# Changing a nanobody against tRNA (guanine(46)-N(7))-methyltransferase

The target was tRNA (guanine(46)-N(7))-methyltransferase from Bacillota, possibly a single domain of it: MSKYGLKDDLFIRGEVPMTKAEVRAITLSKLQLMPHNTVVDIGAGSGSVTVECALNCPKGMVYAIEKSEKALPIIKQNIAKFKLQNVEIIEGKAPVDLPIITNLTSAFIGGSGGQLDNIFSWLATNLIAQGIVVANCITLENAVKIINLLKQYQYKNIEIVQASIAKGKSLANLTMMIANNPVYIISAQK

The starting nanobody, numbered sequentially along its chain: QVQLVETGGGLVQPGGSLRLSCTASGFTFEIAQSNWVRQAPGKGLEWLSSIFSDTGRKLYADSVKGRFTISRDNAKNTLYLQMNSLQPDDTAVYFCAKTVRLEPHLFKVYWGQGTQVTVSS

This is the structural model for those sequences.
Amino acid sequence: MSKYGLKDDLFIRGEVPMTKAEVRAITLSKLQLMPHNTVVDIGAGSGSVTVECALNCPKGMVYAIEKSEKALPIIKQNIAKFKLQNVEIIEGKAPVDLPIITNLTSAFIGGSGGQLDNIFSWLATNLIAQGIVVANCITLENAVKIINLLKQYQYKNIEIVQASIAKGKSLANLTMMIANNPVYIISAQK
Amino acid sequence: QVQLVETGGGLVQPGGSLRLSCTASGFTFEIAQSNWVRQAPGKGLEWLSSIFSDTGRKLYADSVKGRFTISRDNAKNTLYLQMNSLQPDDTAVYFCAKTVRLEPHLFKVYWGQGTQVTVSS
């Protein structure tokens, strides 16, 4: 059973970046996960995408790489809360600290730390043919760089979605719409 | 503490061969994967080869398949890279890296200092 976009308050968060429910649901849809898929979550943050990938790949594996000392305990707590057995956490920077992952079907790039060139070089070696990449970013400069790298490495079916999400907040019998920064969700097939 | 020391680099003529060694010491955690990675002048890191500790499975980058061979001697805690048919574009600093399991579902990678390989006439 596939579930996308779990409520954000189900995740332990701390002061760590988290992909929000609406963007996460679109991201998971673009990943086209199948139960046996092997996924890497680059820049895993609080682990919300990691958790939802693991829930949708019960016969597969999710590798979550994150360098932040603040994020690592949060990811561990979320994995434990959702009782996941199919997640491996890698403390380090992508791609230099990524191990070789065999049969990698899917990659999510949630944060690159300025390493997009090197991450795409790593994906050229490690992502299987017809594997899926999804990247989220908030700047035009990163979005353009991701698109150019996808073209350089001859990915197919390149799509870009700008997700502009505003959520209603109740205050004193009134509802105000509070907007998040727009997120670019870029997907392609190797 | 944890140490990885690469040796065996040097100057070699095109078409020549070198064997790199990586000796590990101070590891108290399970090593899951051993890797060779290189960095050519002015370029990023390029993964070359890995061996998985549990299965002994060996993997190679397309750029070195057929020319490079990874092996290990567990009794000596030493990882090897046999490099044949070397060309000038193989010139790089070569690094040993080991993926270590710190906890059941937590990995960390440790790096050596690297050894220089120069291929030129």

Every structure and outcome described here came from computational prediction, and none was measured.

## Round 1: Q to L at position 33, E to D at position 103, V to H at position 109

These changes gave a large predicted loss against the starting design, the first parent. In that parent, Q33 in CDR1 lay against target I100. In CDR3, E103 formed a salt bridge with target K76, and V109 touched target D97. The variant could not be placed reliably on the target, and no single change could be blamed.

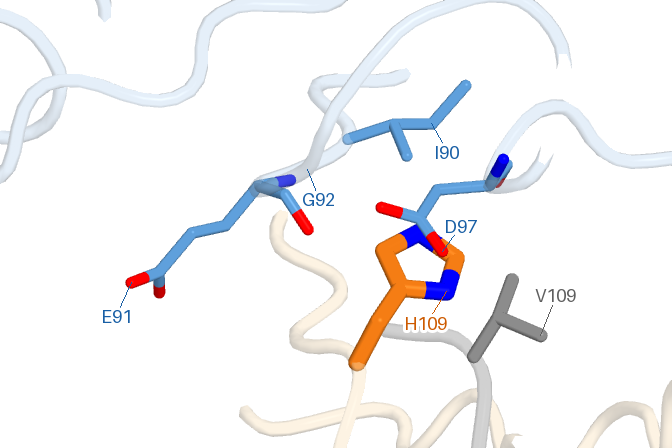
V to H at position 109, with the old side chain gray, the new one orange, and target I90, E91, G92 and D97 blue. In every panel, a dashed line is a polar contact in that particular model; the discussion ignores those that don't recur across predictions.

## Round 2: S to T at position 50, F to M at position 107, K to F at position 108

The result was a predicted loss. The parent's S50, in CDR2, only grazed target I100, while in CDR3 F107 rested on target E88 and K108 paired with target E91. The new contacts were uncertain, but phenylalanine cannot form lysine's salt bridge, which may explain the cost.

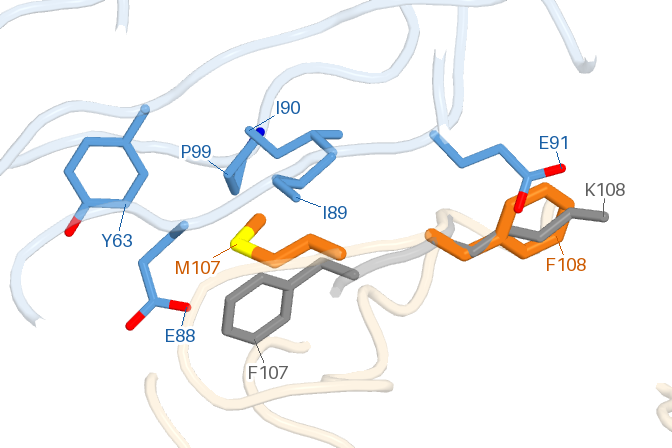
F to M at position 107 and K to F at position 108, overlaid on the parent's pose near target E88, I89, I90 and E91.

## Round 3: H to Y at position 105

This CDR3 change alone caused a large predicted loss. Binder H105 had hydrogen-bonded to the backbone of target V87 and paired backbone to backbone with target I89. No dependable complex emerged with tyrosine, whose longer side chain perhaps could not reproduce histidine's bonding geometry.

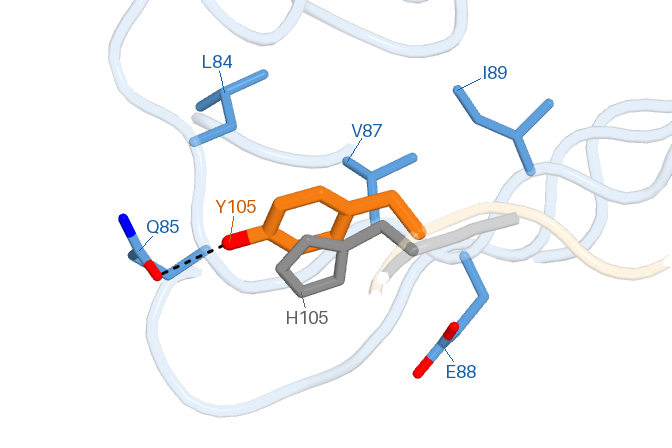
H to Y at position 105, beside target Q85, V87 and I89.

## Round 4: E to S at position 103

A large predicted loss followed, leaving the binding arrangement uncertain. Serine is short and uncharged, so it could not replace the salt bridge from binder E103 to target K76. With nothing else changed, this suggested that the charge pair helped anchor CDR3.

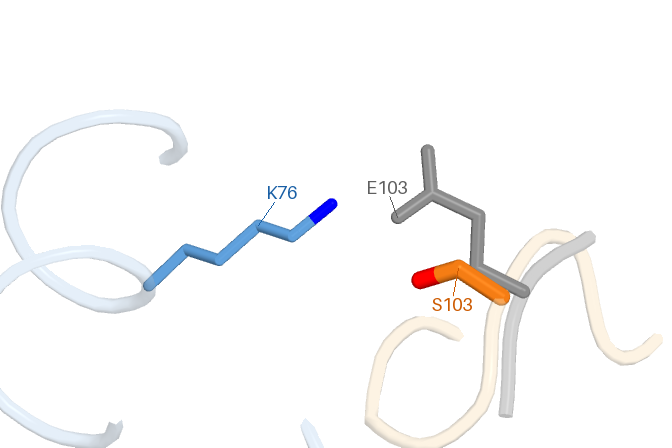
E to S at position 103, with target K76.

## Round 5: T to M at position 99, H to I at position 105, L to D at position 106

Together, these CDR3 changes produced a large predicted loss. The parent's T99 had touched target P99, and its L106 had leaned on target I89. The variant had no trustworthy placement. Plausible costs were removing histidine's hydrogen-bonding ring and putting a charge beside a hydrophobic target residue.

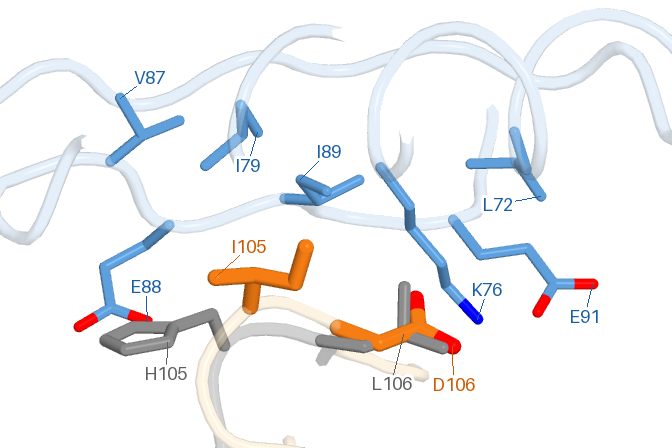
H to I at position 105 and L to D at position 106, overlaid on the parent's pose near target K76, V87, I89 and E91.

## Round 6: F to E at position 52, F to R at position 107, V to W at position 109

This combination also brought a large predicted loss. Binder F52, in CDR2, had brushed target I100 and T102, while binder F107 and V109 sat against target E88 and D97, respectively. Two new charges and a bulky ring may have disturbed that fit, but the modelled complex was too uncertain to tell.

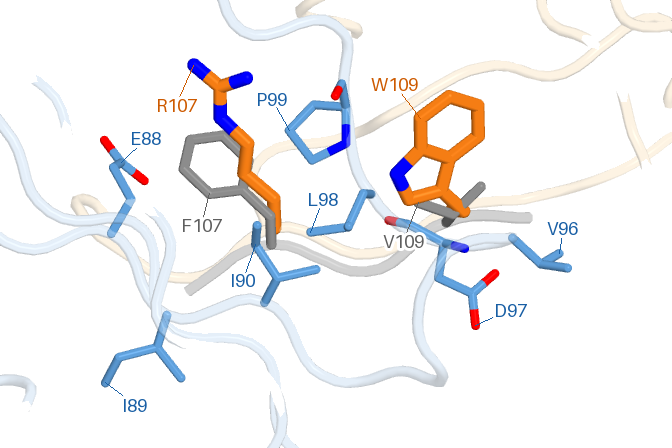
F to R at position 107 and V to W at position 109, near target E88, I90, D97 and P99.

## Round 7: T to F at position 99

The change gave a large predicted gain, and the variant became the parent. Threonine had packed only against target P99, whereas phenylalanine reached both P99 and I90. Binder Q33 also gained a hydrogen bond to the backbone of target I100. The ring probably helped by covering two hydrophobic side chains that threonine was too small to span.

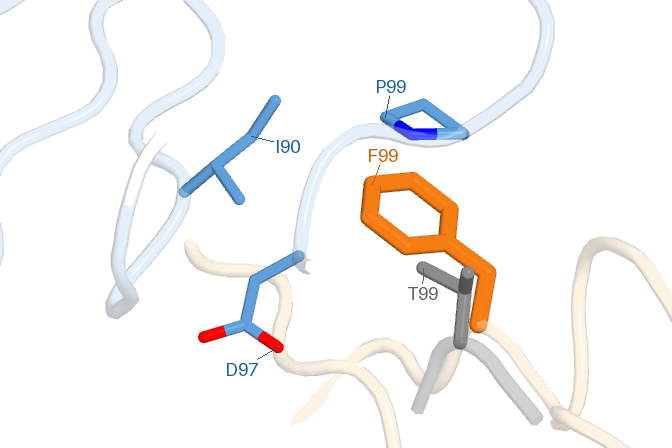
T to F at position 99, with target I90, D97 and P99.

## Round 8: V to M at position 109

Against the new parent, this was a large predicted loss. Valine had nestled against target D97, and the methionine variant could not be positioned with confidence. Both residues are hydrophobic, so the difference probably lay in shape, with compact, branched valine fitting better than a long, flexible chain.

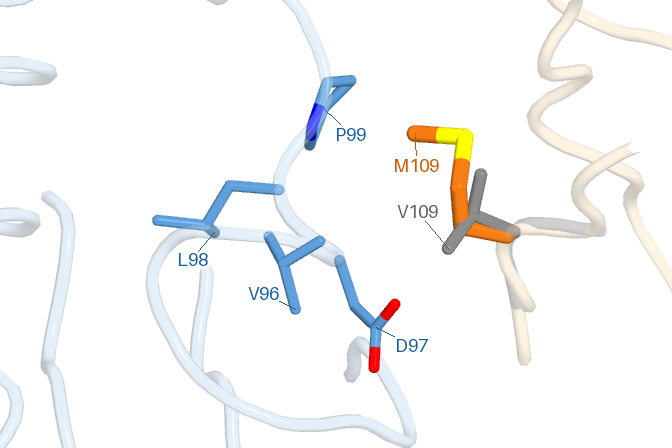
V to M at position 109, overlaid on the parent's pose near target V96, D97, L98 and P99.

## Round 9: N to Y at position 35, R to G at position 57, F to M at position 107

A large predicted gain carried all three changes into the next parent. In CDR1, N35 had scarcely reached target I100, while Y35 packed against target P99, a contact that binder Q33 gave up. In CDR2, R57 had skimmed target T102, and glycine made no lasting contact. Binder M107 kept phenylalanine's packing on target E88 and its backbone hydrogen bonds with target I89 and E91.

Aromatic rings often sit well on proline, making tyrosine an attractive explanation, but its contribution was not isolated.

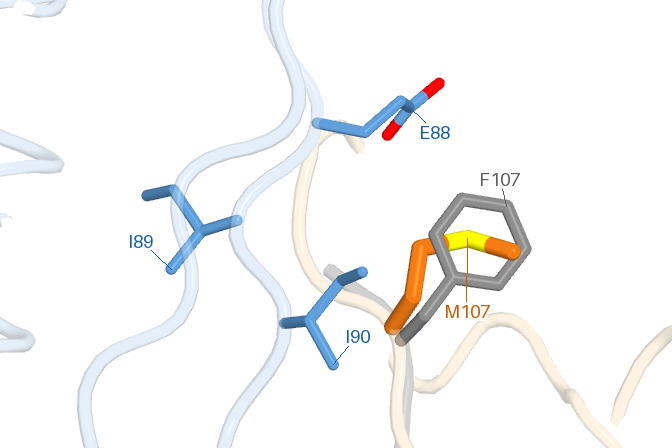
F to M at position 107, beside target E88, I89 and I90.

## Round 10: L to F at position 106

The prediction was essentially unchanged, so the parent kept leucine. Leucine had touched target I89, and phenylalanine additionally reached target L72, K76 and E91. The contacts did not explain why this broader footprint brought no benefit.

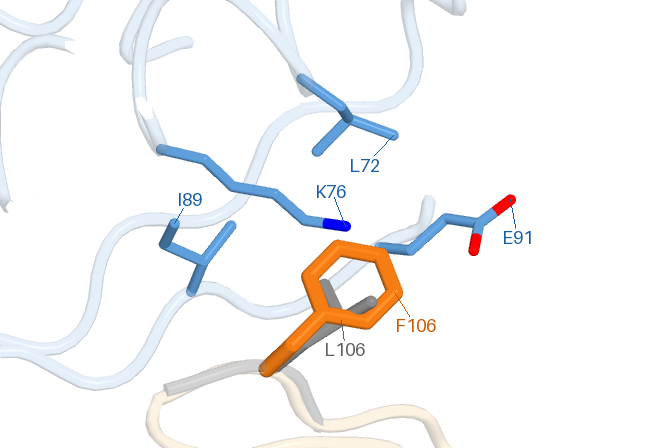
L to F at position 106, among target L72, K76, I89 and E91.

## Round 11: Y to G at position 35, F to I at position 52, K to I at position 108

These changes led to a large predicted loss. In the parent, Y35 lay on target P99, F52 now rested on target T102, and K108 formed a salt bridge with target E91. The variant lacked a reliable binding arrangement, and removing either ring or the charge could have contributed.

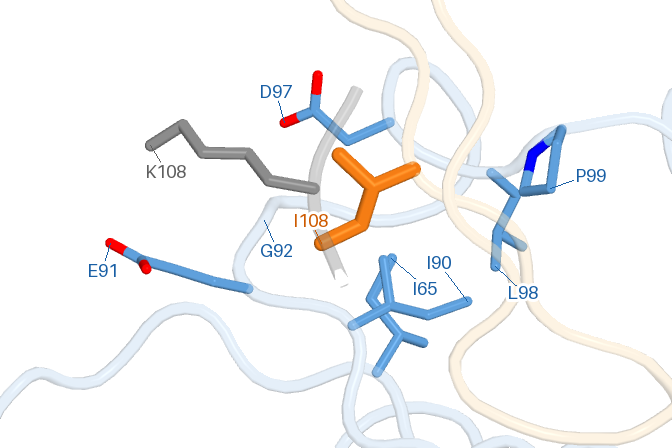
K to I at position 108, overlaid on the parent's pose near target I90, E91 and D97.

## Round 12: Y to L at position 35, F to W at position 99, L to Y at position 106

The outcome was a large predicted loss. Binder L35 made no steady contact where tyrosine had covered target P99. Yet binder W99 kept target I90 and P99 and added D97 and L98, while binder Y106 spread from target I89 to L72, K76 and E91, hydrogen-bonding to the last. Binder H105 also gained a hydrogen bond to target Q85. Losing the ring at position 35 may have outweighed these additions, or the larger residues may have fitted awkwardly.

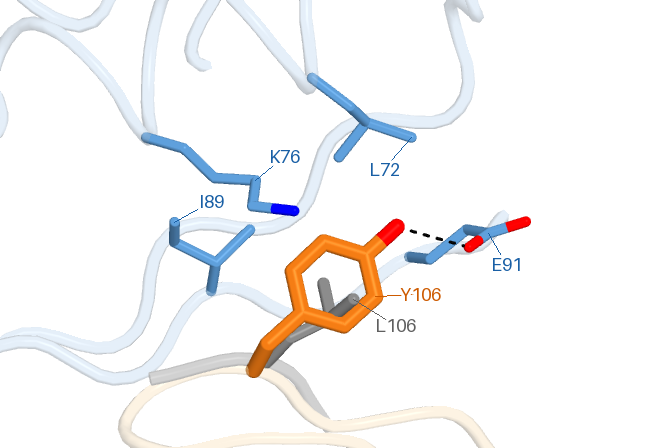
L to Y at position 106, with target L72, K76, I89 and E91.

## Round 13: L to R at position 102, M to N at position 107, K to D at position 108

This set of CDR3 changes registered a large predicted loss. The parent's L102 had made only glancing contact with target E91, and its M107 had covered target E88. No credible complex showed the new contacts. Aspartate at position 108 would, however, be expected to repel target E91, which lysine had attracted.

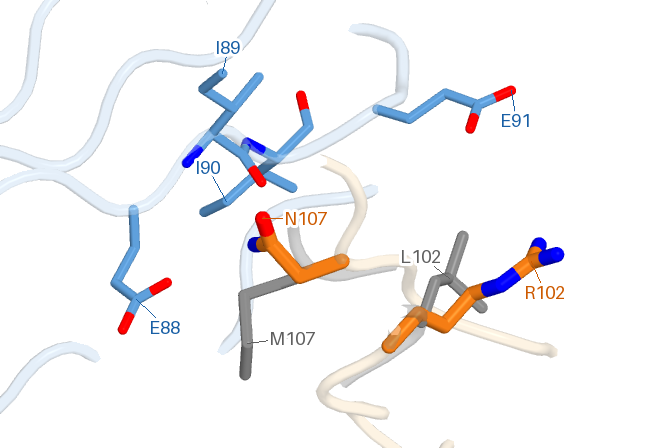
M to N at position 107 and L to R at position 102, overlaid on the parent's pose along target E88 to E91.

## Round 14: Y to R at position 35, L to V at position 59, K to R at position 108

A predicted loss resulted. Binder R35 exchanged tyrosine's packing on target P99 for hydrogen bonds to the backbone of target V96 and L98. Binder V59, in CDR2, met target I100 more fully than leucine had, and binder R108 preserved the salt bridge to target E91. Meanwhile, binder F99 lost target I90 and picked up D97 and L98. The new contacts may have been poor compensation for the lost hydrophobic packing.

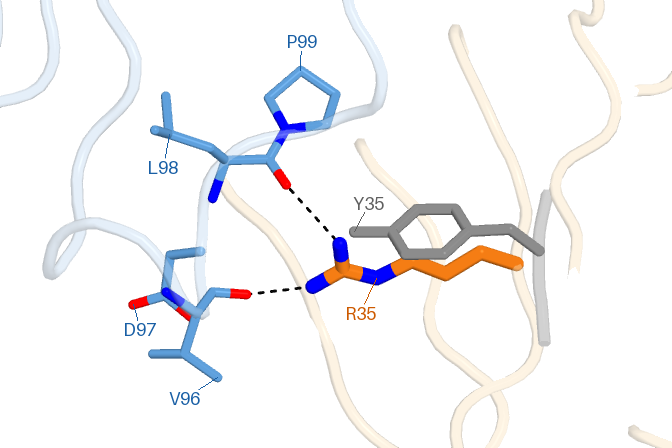
Y to R at position 35, near target V96, D97, L98 and P99.

## Round 15: S to A at position 50, F to I at position 52, L to V at position 106

The variant showed a large predicted loss. Binder A50, like serine, hardly reached target I100, while binder V106 kept target I89 and added K76 and E91. Binder I52 lost phenylalanine's contact with target T102, and framework W47 came away from target T125. These two missing contacts offered a possible explanation.

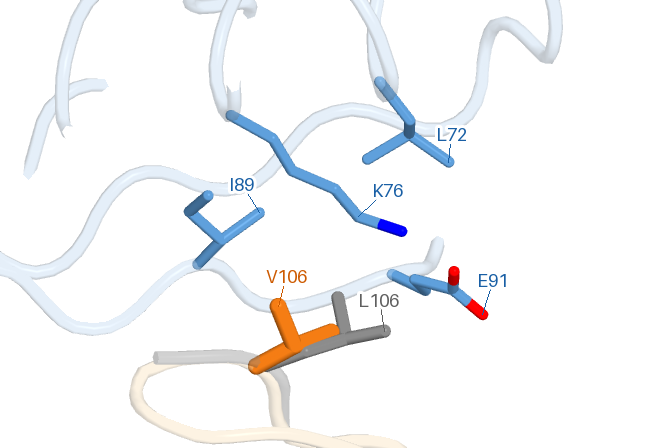
L to V at position 106, among target L72, K76, I89 and E91.

## Round 16: L to R at position 59, F to L at position 99, V to Y at position 109

Here too the predicted loss was large. Binder position 59 stayed marginal, near target I100 and T102. Binder L99 held target P99 but not I90, as threonine once had, and binder Q33 stopped packing against target I100. Binder Y109 kept target D97 and added packing and a backbone hydrogen bond at target L98. Leucine's shorter reach or tyrosine's bulk could have been responsible.

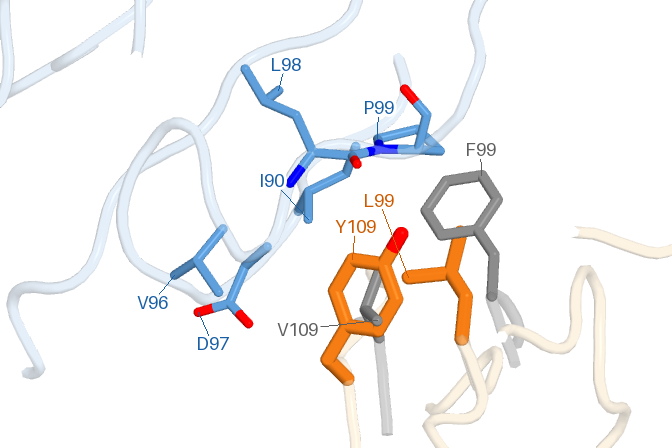
V to Y at position 109 and F to L at position 99, with target I90, D97, L98 and P99.

## Round 17: F to I at position 52, F to Y at position 99, L to R at position 106

The three changes amounted to a large predicted loss. Binder Y99 retained target I90 and P99, and binder Y35 gained a hydrogen bond to the backbone of target L98. However, binder I52 again lost target T102, and binder R106 traded packing on target I89 for a salt bridge with E91. The surrendered packing may have mattered more than the added polar bonds.

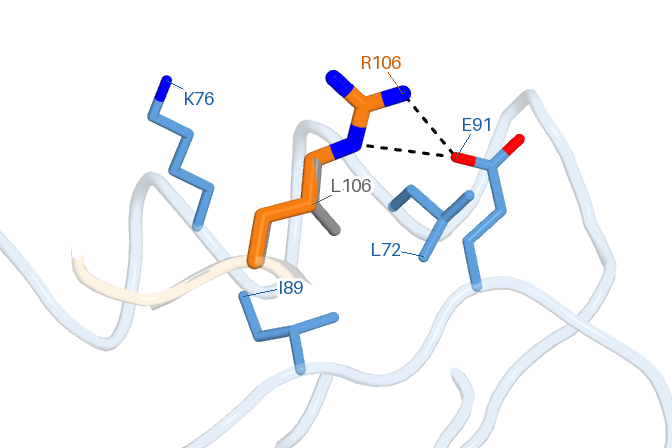
L to R at position 106, beside target L72, K76, I89 and E91.

## Round 18: Y to R at position 35, S to R at position 50, L to G at position 102

A large predicted loss left the parent in place. Its Y35 had covered target P99, while its S50 and L102 lay just within reach of target I100 and E91, respectively. The variant's placement was unreliable. Two arginines may have been ill suited to the largely hydrophobic target loop, and glycine may have loosened CDR3.

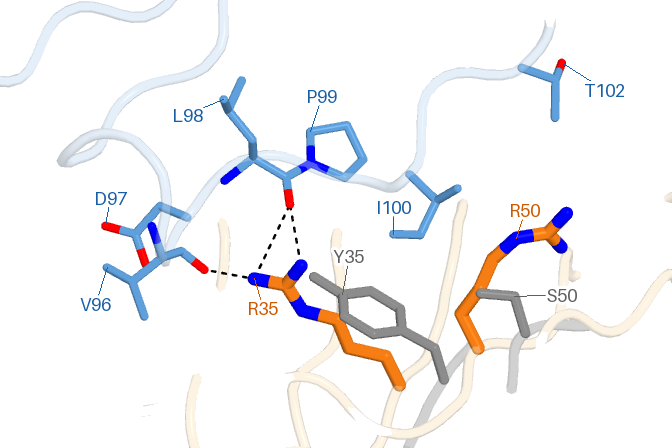
Y to R at position 35 and S to R at position 50, near target L98, P99, I100 and T102.

## The final design and what the target wanted

The best design came from round 9, a large predicted gain over the start. It carried T to F at position 99, N to Y at position 35, R to G at position 57 and F to M at position 107.

Its sequence: QVQLVETGGGLVQPGGSLRLSCTASGFTFEIAQSYWVRQAPGKGLEWLSSIFSDTGGKLYADSVKGRFTISRDNAKNTLYLQMNSLQPDDTAVYFCAKFVRLEPHLMKVYWGQGTQVTVSS

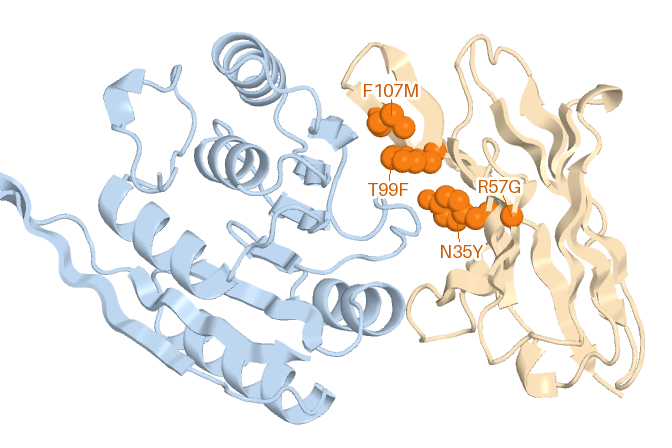
The whole final complex, with the target pale blue, the binder pale orange and side chains that differ from the start as orange spheres.

The predictions favored a CDR3 lying along the target's strand from V87 to E91, held by backbone hydrogen bonds from binder H105 and M107, with hydrophobic L106 between them. Complementary charges surrounded this pairing: binder R101, E103 and K108 met target E88, K76 and E91, respectively.

Over the target loop from V96 to T102, the predictions favored hydrophobic and aromatic packing. The clearest evidence was for phenylalanine at binder position 99, spanning target I90 and P99. Support for rings at binder positions 35 and 52 came only from combined changes. Binder Q33, compact V109 and framework L45, W47 and W111 completed this surface.

Single changes argued against removing the acid at binder position 103, replacing histidine with tyrosine at 105, or lengthening valine at 109. Combined changes argued more tentatively against losing the positive charge at 108 or placing arginine at 35. Extra contacts alone did not ensure a predicted gain, especially when existing packing was given up.